The target was the beta-lactamase hydrolase-like protein phosphatase-like domain-containing protein from Acetobacter.

Target sequence: MKYQAIAPDFAVSAQITANDIPAIKDAGFKTIICNRPDGEEAGQPTAESIGAAAREAGLTFIAIPVASGAAPSSDVKIETQEVLNTLPGPYFAYCRSGNRSAQAWALATQG

Starting minibinder sequence: SNEAEGMTPEERKERIERVQRLTIRGSPKEAPFFFNKLIALGASPETKEEYGKELLKENPENEEEIKKLLEEFLSQ

Folding the sequences together gives this model.
């Protein structure tokens, strides 16, 4: 499975499936963040289904949807900051391509 | 994260509300982390009870586990 580390404790990825969860766990990630709203694409695994698999494997999971085609909102910034302050890292965030996840991280970690 | 960060009462209330909204998206796996955050932020007994009721409502299949978690955290 492919992901890009954008910080020592934060990685981004394109869409995953439940089958990717063991590899994400084995790589040392503790929290998965879903930045992709449900229903963007036919056959897209729901956040709920991915979350159930992640939790079954012992990871924490949270959805912070970021709409396609726009910069992440101030709500996304604040929610991402709270996750980074509350749930355990390292963090694995995904959307369709990983770009929205990287934008959310950049917004949450700006000074 | 810096839990000792100085906050006005209004800022603290807003942060508590955000943590509550995120907690509802979670499960028994995430709940201890968020509940400990609510305690650290000084959430009132009423706020903690309201959160517990909402978490149970959203997670009926995990009712027994959530009740045990809440019992421990509400006593603090």
């Amino acid at each position: 499975m492919k992901y890009q580390a954008i910080a020592p404790d934060f990685a981004v990825s394109a869409q995953i499936t439940a089958n990717d969860i063991p590899a994400i766990k084995d790589a040392g990630f503790k929290t998965i963040i879903c930045n992709r709203p449900d229903g963007e694409e036919a056959g897209q695994p729901t956040a709920e289904s991915i979350g159930a698999a992640a939790r079954e494997a012992g990871l924490t999971f949270i959805a912070i949807p970021v709409a396609s085609g726009a910069a992440p909102s101030s709500d996304v910034k604040i929610e991402t900051q709270e996750v980074l302050n509350t749930l355990p890292g390292p963090y694995f965030a995904y959307c369709r391509s990983g770009n929205r996840s990287a934008q959310a991280w950049a917004l949450a970690t700006q000074g | 994260s810096n839990e000792a960060e100085g906050m006005t009462p209004e800022e603290r209330k807003e942060r508590i509300e955000r943590v509550q909204r995120l907690t509802i998206r979670g499960s028994p796996k995430e709940a201890p982390f968020f509940f400990n955050k609510l305690i650290a932020l000084g959430a009132s007994p009423e706020t903690k009870e309201e959160y517990g009721k909402e978490l149970l409502k959203e997670n009926p299949e995990n009712e027994e586990e959530i009740k045990k978690l809440l019992e421990e955290f509400l006593s603090q």

Nothing here was measured experimentally; all structures and binding effects were computational predictions.

## Variant 1: position 29

The binder was changed by mutating Lys29 to Asp, and predicted binding was impaired. In the starting design, this loop lysine lay against the target's Arg55 and Thr60. The shorter aspartate kept only Arg55, while the binder's Leu22 gained a contact with target Ile62. A negative charge beside an arginine might look attractive, but no salt bridge appeared, and the reach of lysine may have mattered more. The starting design remained the current lead.

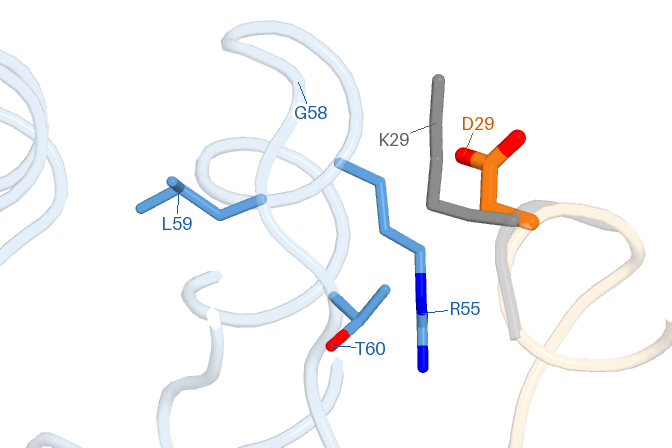
Lys29 to Asp, with the old side chain in gray, the new one in orange, and target Arg55, Gly58, Leu59 and Thr60 in blue. Only one of the repeated predictions is pictured each time, with dashes for its possible hydrogen bonds; some don't hold up in repeat predictions, and the text doesn't count them.

## Variant 2: positions 1, 29, 31, 75

With Ser1 to Asn, Lys29 to Pro, Ala31 to Val and Ser75 to Arg in place, predicted binding fell sharply. The binder could no longer be placed reliably on the target. Of the mutated residues, only Lys29 had made steady target contacts. That made proline a suspect, although the bulkier valine in helix 2 or either terminal mutation could have contributed.

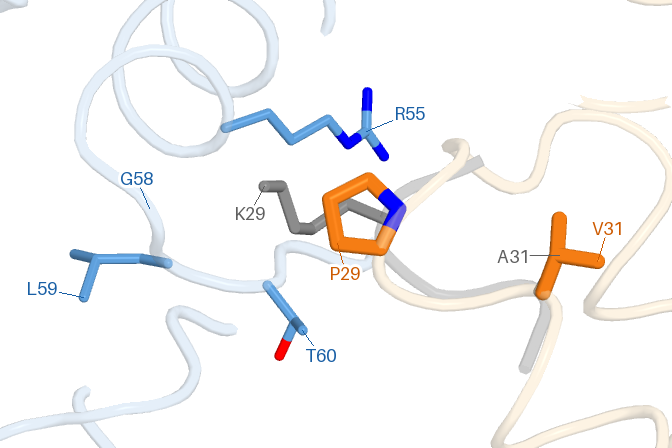
Lys29 to Pro and Ala31 to Val, overlaid on the earlier pose near target Arg55 and Thr60.

## Variant 3: positions 27, 42

Ser27 to Gly with Gly42 to Glu gave a better predicted binder. The loop serine had hydrogen-bonded to target Arg55, whereas glycine only grazed it, and the binder's Leu22 picked up target Ile62. Position 42, in another loop, had no steady target contact before or after. Glycine may have let its loop settle more comfortably, outweighing the lost hydrogen bond, but neither mutation was tested alone. Both were carried forward in the current lead.

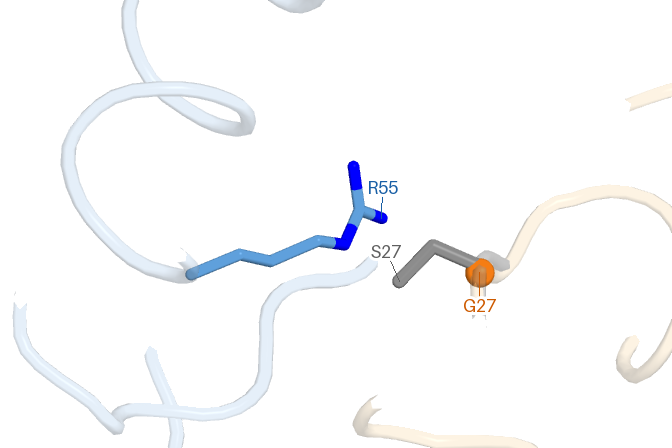
Ser27 to Gly beside target Arg55.

## Variant 4: positions 29, 45

When Lys29 to Pro plus Pro45 to Glu was compared with the current lead, the predicted advantage went to the lead. Proline at 29 still rested against target Arg55, as lysine had, but the binder's Phe34 lost its contact with target Ile62. Position 45, in helix 3, stayed off the interface. A stiffer loop might have shifted neighboring helix 2, though the effects of the two mutations could not be separated.

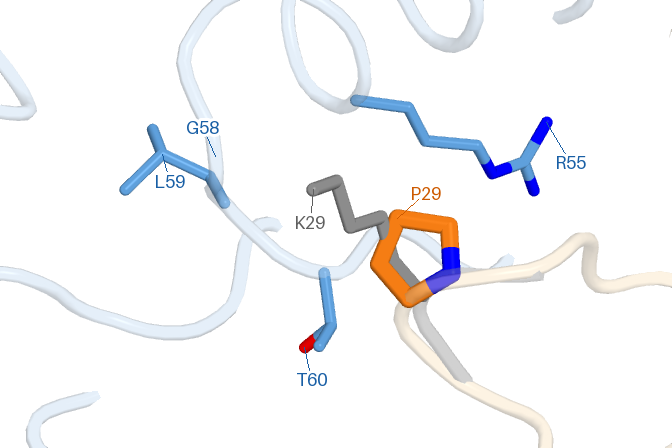
Lys29 to Pro near target Arg55 and Thr60.

## Variant 5: positions 22, 25, 30, 34

For Leu22 to His, Arg25 to Lys, Glu30 to Tyr and Phe34 to Trp, binding was expected to fall steeply. No dependable complex emerged, but the old contacts showed what was at stake.

In helix 1, Leu22 had nestled among target Ile62, Glu79, Glu82 and Val83, while Arg25 had formed a salt bridge with target Glu79 and a hydrogen bond to the backbone of target Ala63. In helix 2, Glu30 had paired with target Arg55 and hydrogen-bonded to the backbone of target Phe61, and Phe34 had covered target Ile62, Thr86 and Leu87. Tyrosine removed a complementary charge, lysine lacked arginine's broad hydrogen-bonding head, and histidine and tryptophan altered the packing shapes. Any of these could have hurt.

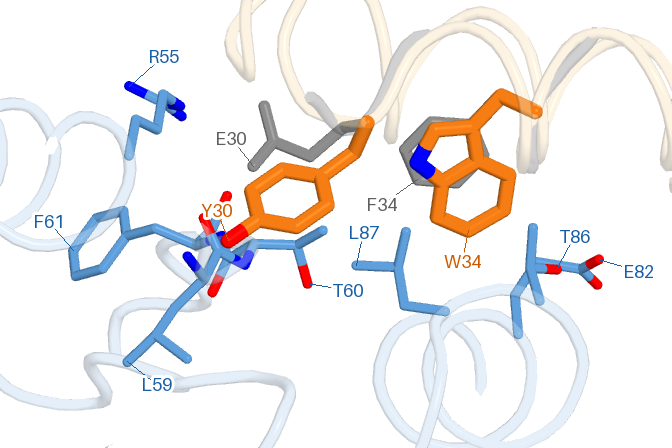
Glu30 to Tyr and Phe34 to Trp, overlaid on the earlier pose near target Arg55, Phe61, Thr86 and Leu87.

## Variant 6: positions 15, 25, 33, 37

For the variant with Arg15 to Asn, Arg25 to Asn, Phe33 to Gln and Lys37 to Thr, computed binding strength shrank greatly. Its placement on the target became uncertain. The binder's Arg15 and Arg25 had formed salt bridges with target Glu82 and Glu79, respectively, which neutral asparagines could not replace. In helix 2, Phe33 had sat against target Thr60, Thr86, Leu87 and Pro88, and Lys37 had hydrogen-bonded to the backbone of target Asn85. The combined loss of charge, reach and aromatic surface was probably too much.

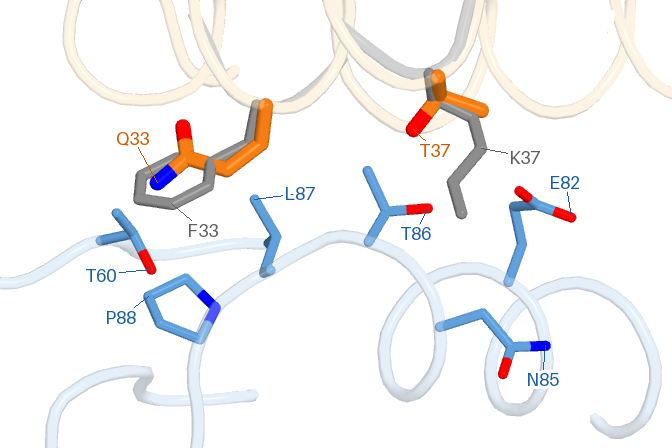
Phe33 to Gln and Lys37 to Thr, overlaid on the earlier pose near target Thr60, Asn85, Thr86 and Pro88.

## Variant 7: positions 15, 18, 34, 37

The binder received Arg15 to Tyr, Arg18 to Lys, Phe34 to Tyr and Lys37 to Met, and a large predicted impairment followed. No bound arrangement could be trusted. In the current lead, both of these helix 1 arginines had paired with target Glu82, and only position 18 now kept its charge. Methionine could not donate the lysine's hydrogen bond to target Asn85, and tyrosine at 34 may have brought a hydroxyl into a largely nonpolar patch.

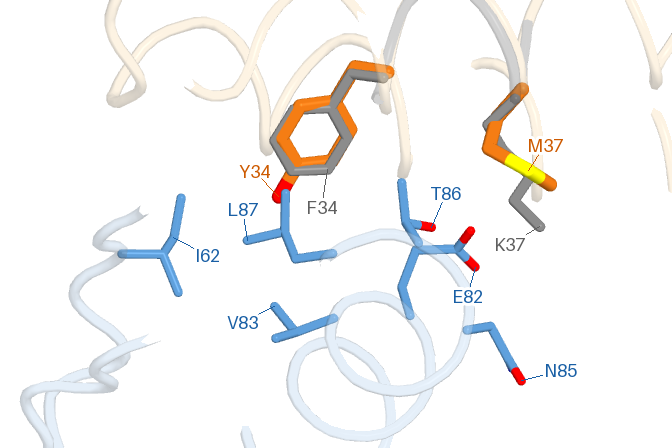
Lys37 to Met and Phe34 to Tyr, overlaid on the earlier pose near target Ile62, Asn85, Thr86 and Leu87.

## Variant 8: positions 15, 18

With Arg15 to Phe and Arg18 to Tyr in place, modelled binding dropped a long way. The binder again found no reliable position. Aromatic rings might have suited target Ile78, which the binder's Arg18 had touched, but they could not form salt bridges with target Glu82. This narrower change suggested that at least one of the two arginines was important.

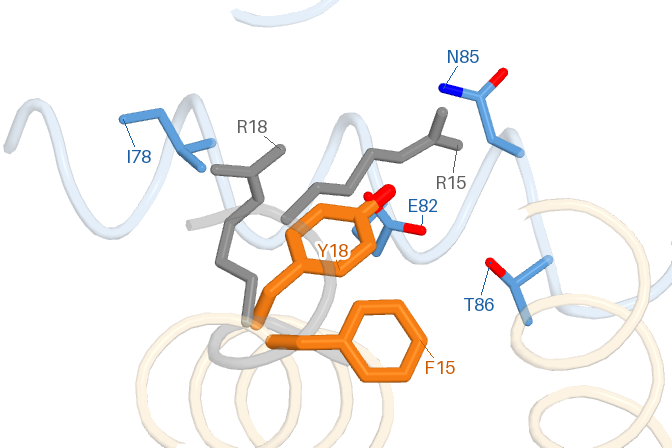
Arg15 to Phe and Arg18 to Tyr, overlaid on the earlier pose near target Ile78 and Glu82.

## Variant 9: position 66

Ile66 to Tyr produced a better predicted binder. Neither side chain at this helix 4 position made steady contact with the target, so the contacts did not explain the gain. An indirect effect on the binder's own fold was possible. Tyr66 joined Gly27 and Glu42 in the current lead.

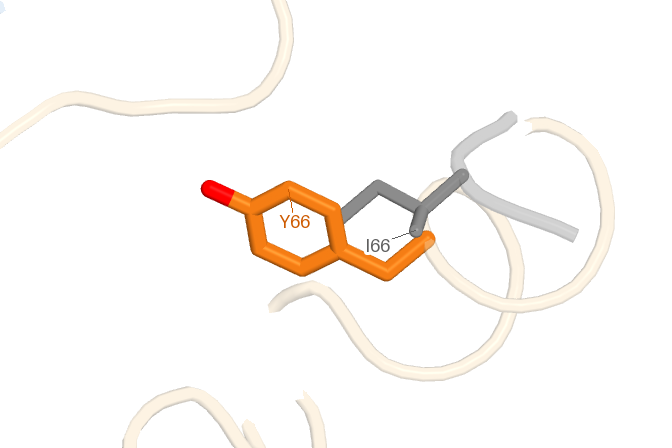
Ile66 to Tyr, with no target residue close enough to draw.

## Variant 10: position 49

Glu49 to Ile against the current lead was roughly a tie in predicted binding. This helix 3 position did not engage the target with either a charged or a hydrophobic side chain, consistent with the neutral result. Glu49 was kept.

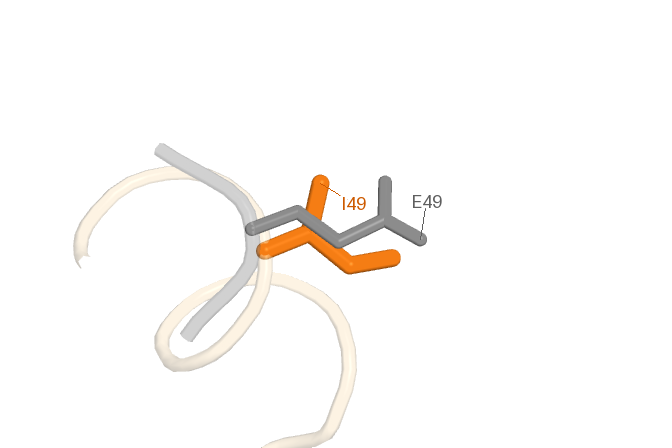
Glu49 to Ile, with no target residue nearby.

## Variant 11: positions 18, 22, 27, 37

For Arg18 to Met, Leu22 to Val, Gly27 to Tyr and Lys37 to Asn, binding was expected to fall markedly. The modelled complex was too uncertain to interpret. Methionine removed a charge that had paired with target Glu82, valine shortened a side chain lying across target Glu79 and Glu82, and asparagine had less reach toward target Asn85. Tyrosine also added bulk where glycine had just brushed target Arg55. No single mutation could be blamed.

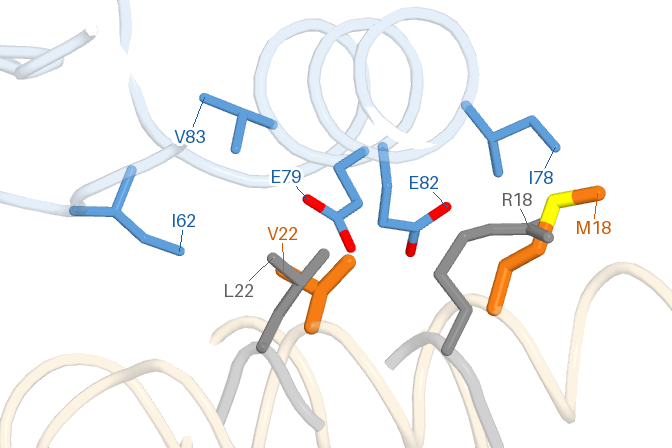
Leu22 to Val and Arg18 to Met near target Ile78, Glu79 and Glu82.

## Variant 12: positions 43, 63, 71, 73

For the variant with Ala43 to Val, Glu63 to Arg, Glu71 to Arg and Phe73 to Tyr, predicted binding strength grew. Position 43 lay in a loop and the others in helix 4, all without steady target contacts before or after. Replacing glutamates with arginines made the binder less negative, which might have suited the acidic stretch of the site, but direct contacts offered no explanation. All four mutations entered the current lead.

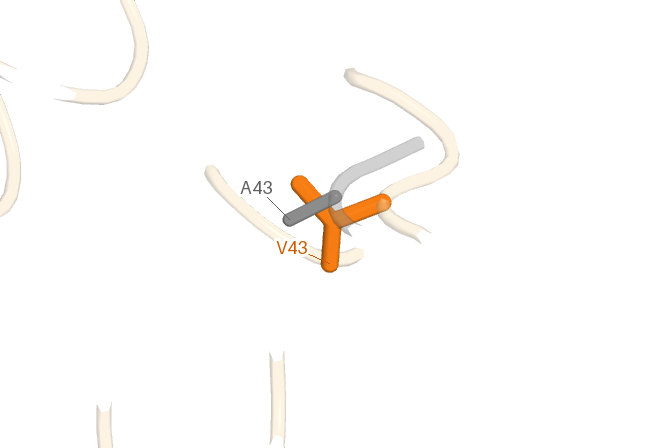
Ala43 to Val, with no target residue close enough to show.

## Variant 13: position 29

The binder was changed by Lys29 to Gly, and predicted binding weakened. Lysine had leaned on target Arg55, whereas glycine only skimmed target Thr60. As with aspartate, losing the long side chain seemed costly, and a further glycine may also have made this loop too flexible.

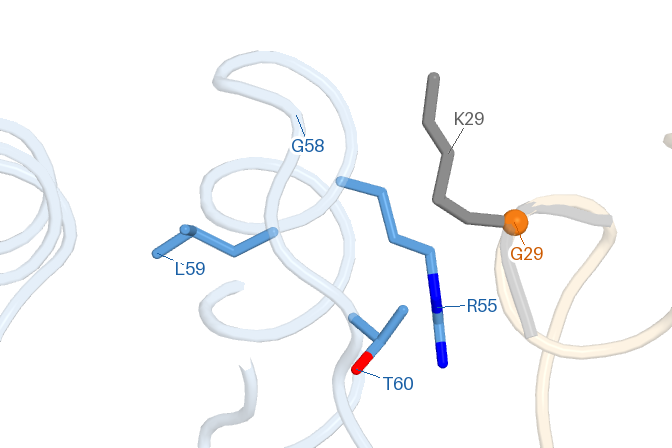
Lys29 to Gly near target Arg55 and Thr60.

## Variant 14: position 29

With Lys29 to Pro alone in place, computed binding fell sharply. Where the current lead had held its lysine against target Arg55, this variant had no convincing bound position at all. Here the damage could be assigned to proline, perhaps because its ring restricted the backbone just before helix 2.

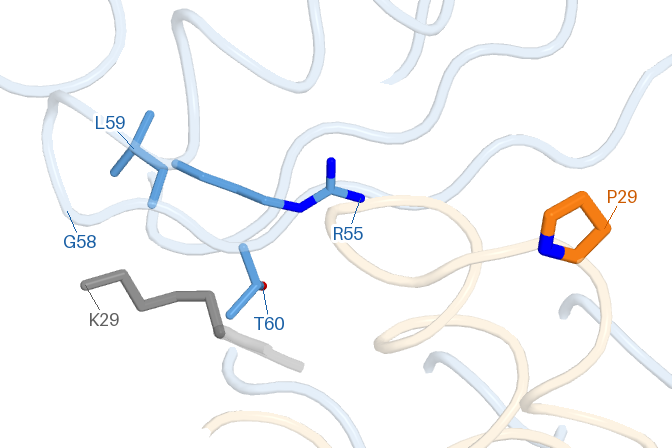
Lys29 to Pro, overlaid on the earlier pose near target Arg55 and Thr60.

## Variant 15: position 22

Leu22 to Phe gave a much worse predicted binder. The ring kept leucine's contacts with target Glu79 and Glu82 and added target Ile62, Ile64 and Val83. Those hydrophobic additions looked favorable, so the contacts alone did not explain the loss. The larger, more rigid side chain may have crowded the meeting of helix 1 with the target: touching more surface need not mean fitting better.

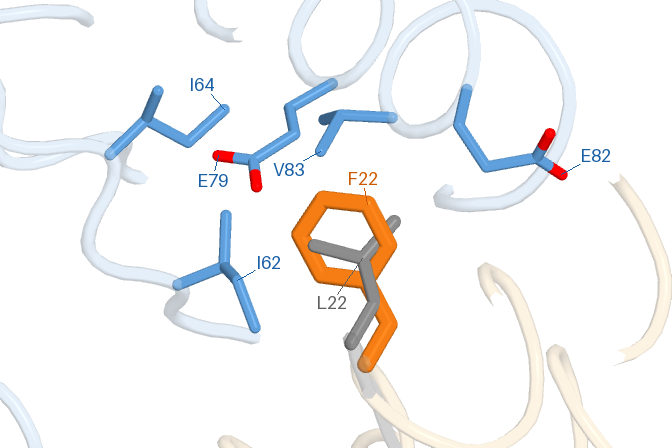
Leu22 to Phe among target Ile62, Ile64, Glu79, Glu82 and Val83.

## Variant 16: positions 26, 29

Gly26 to Ala plus Lys29 to Pro, set against the current lead, came out about even in predicted binding. Alanine, like glycine, only lightly touched target Arg55, Phe61 and Ile62, and proline retained the contact with target Arg55. Since proline alone had fared far worse in the same lead, alanine appeared to compensate, possibly through the shape of their shared loop. Neither mutation was carried forward.

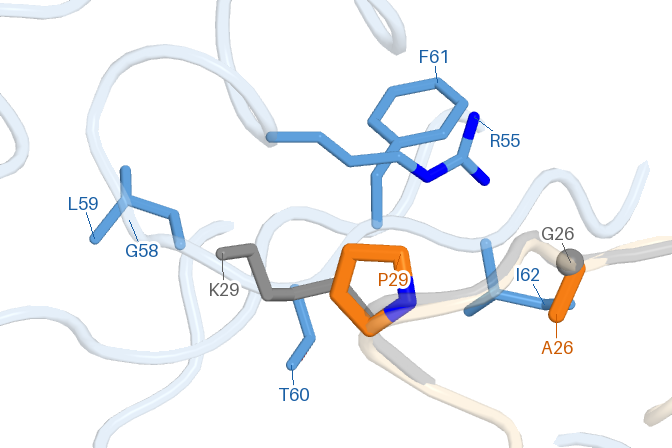
Gly26 to Ala and Lys29 to Pro near target Arg55, Thr60, Phe61 and Ile62.

## Variant 17: position 65

For Glu65 to Arg, binding was expected to fall substantially. Neither residue at this helix 4 position held a steady target contact, leaving the loss unexplained. The same substitution had been part of a gain at positions 63 and 71, so added positive charge was evidently no general recipe.

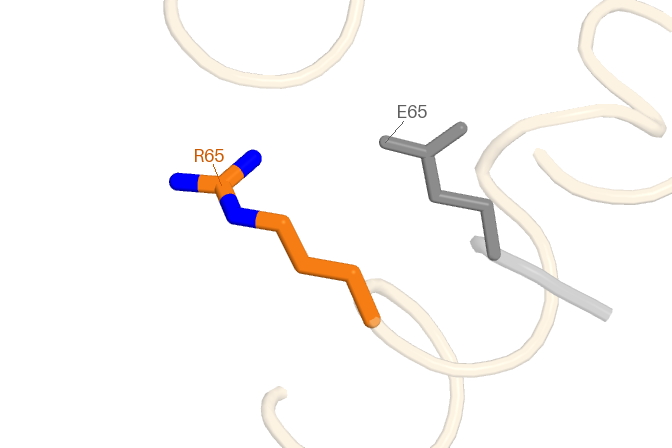
Glu65 to Arg, with the old binder overlaid on the new pose and no target residue nearby.

## The resulting design

The best design was variant 12, with far better predicted binding than the start and a confidently modelled interface. It carried Ser27 to Gly, Gly42 to Glu, Ala43 to Val, Glu63 to Arg, Ile66 to Tyr, Glu71 to Arg and Phe73 to Tyr.

Final sequence: SNEAEGMTPEERKERIERVQRLTIRGGPKEAPFFFNKLIALEVSPETKEEYGKELLKENPENREEYKKLLREYLSQ

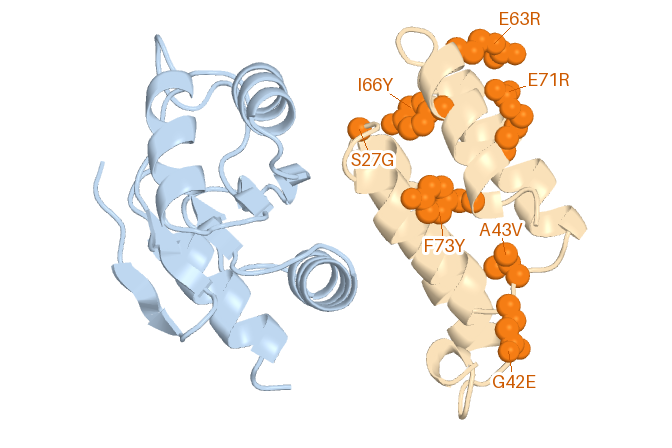
The final complex, with the target in pale blue, the binder in pale orange and the mutated side chains as orange spheres.

The predictions favored preserving the central interface and making changes at its edge or beyond, one site not being a guide to the next. On binder helix 1, that meant arginines at 15 and 18 for target Glu82, an arginine at 25 for target Glu79 and the Ala63 backbone, and the moderately sized aliphatic Val19 and Leu22 between them. On helix 2, it meant a glutamate at 30 for target Arg55 and the Phe61 backbone, phenylalanines at 33 and 34 over target Thr86 and Leu87, and a lysine at 37 reaching the target's Asn85 backbone. Most of these were mutated only in groups, and Val19 never, so their individual importance remained an inference.

In the binder's connecting loop, the predictions favored lysine at 29 and accommodated glycine at 27. They argued against stripping away the salt bridges, enlarging Leu22 to Phe, mutating Glu65 to Arg, and replacing Lys29 with aspartate, glycine or, unless Ala26 accompanied it, proline.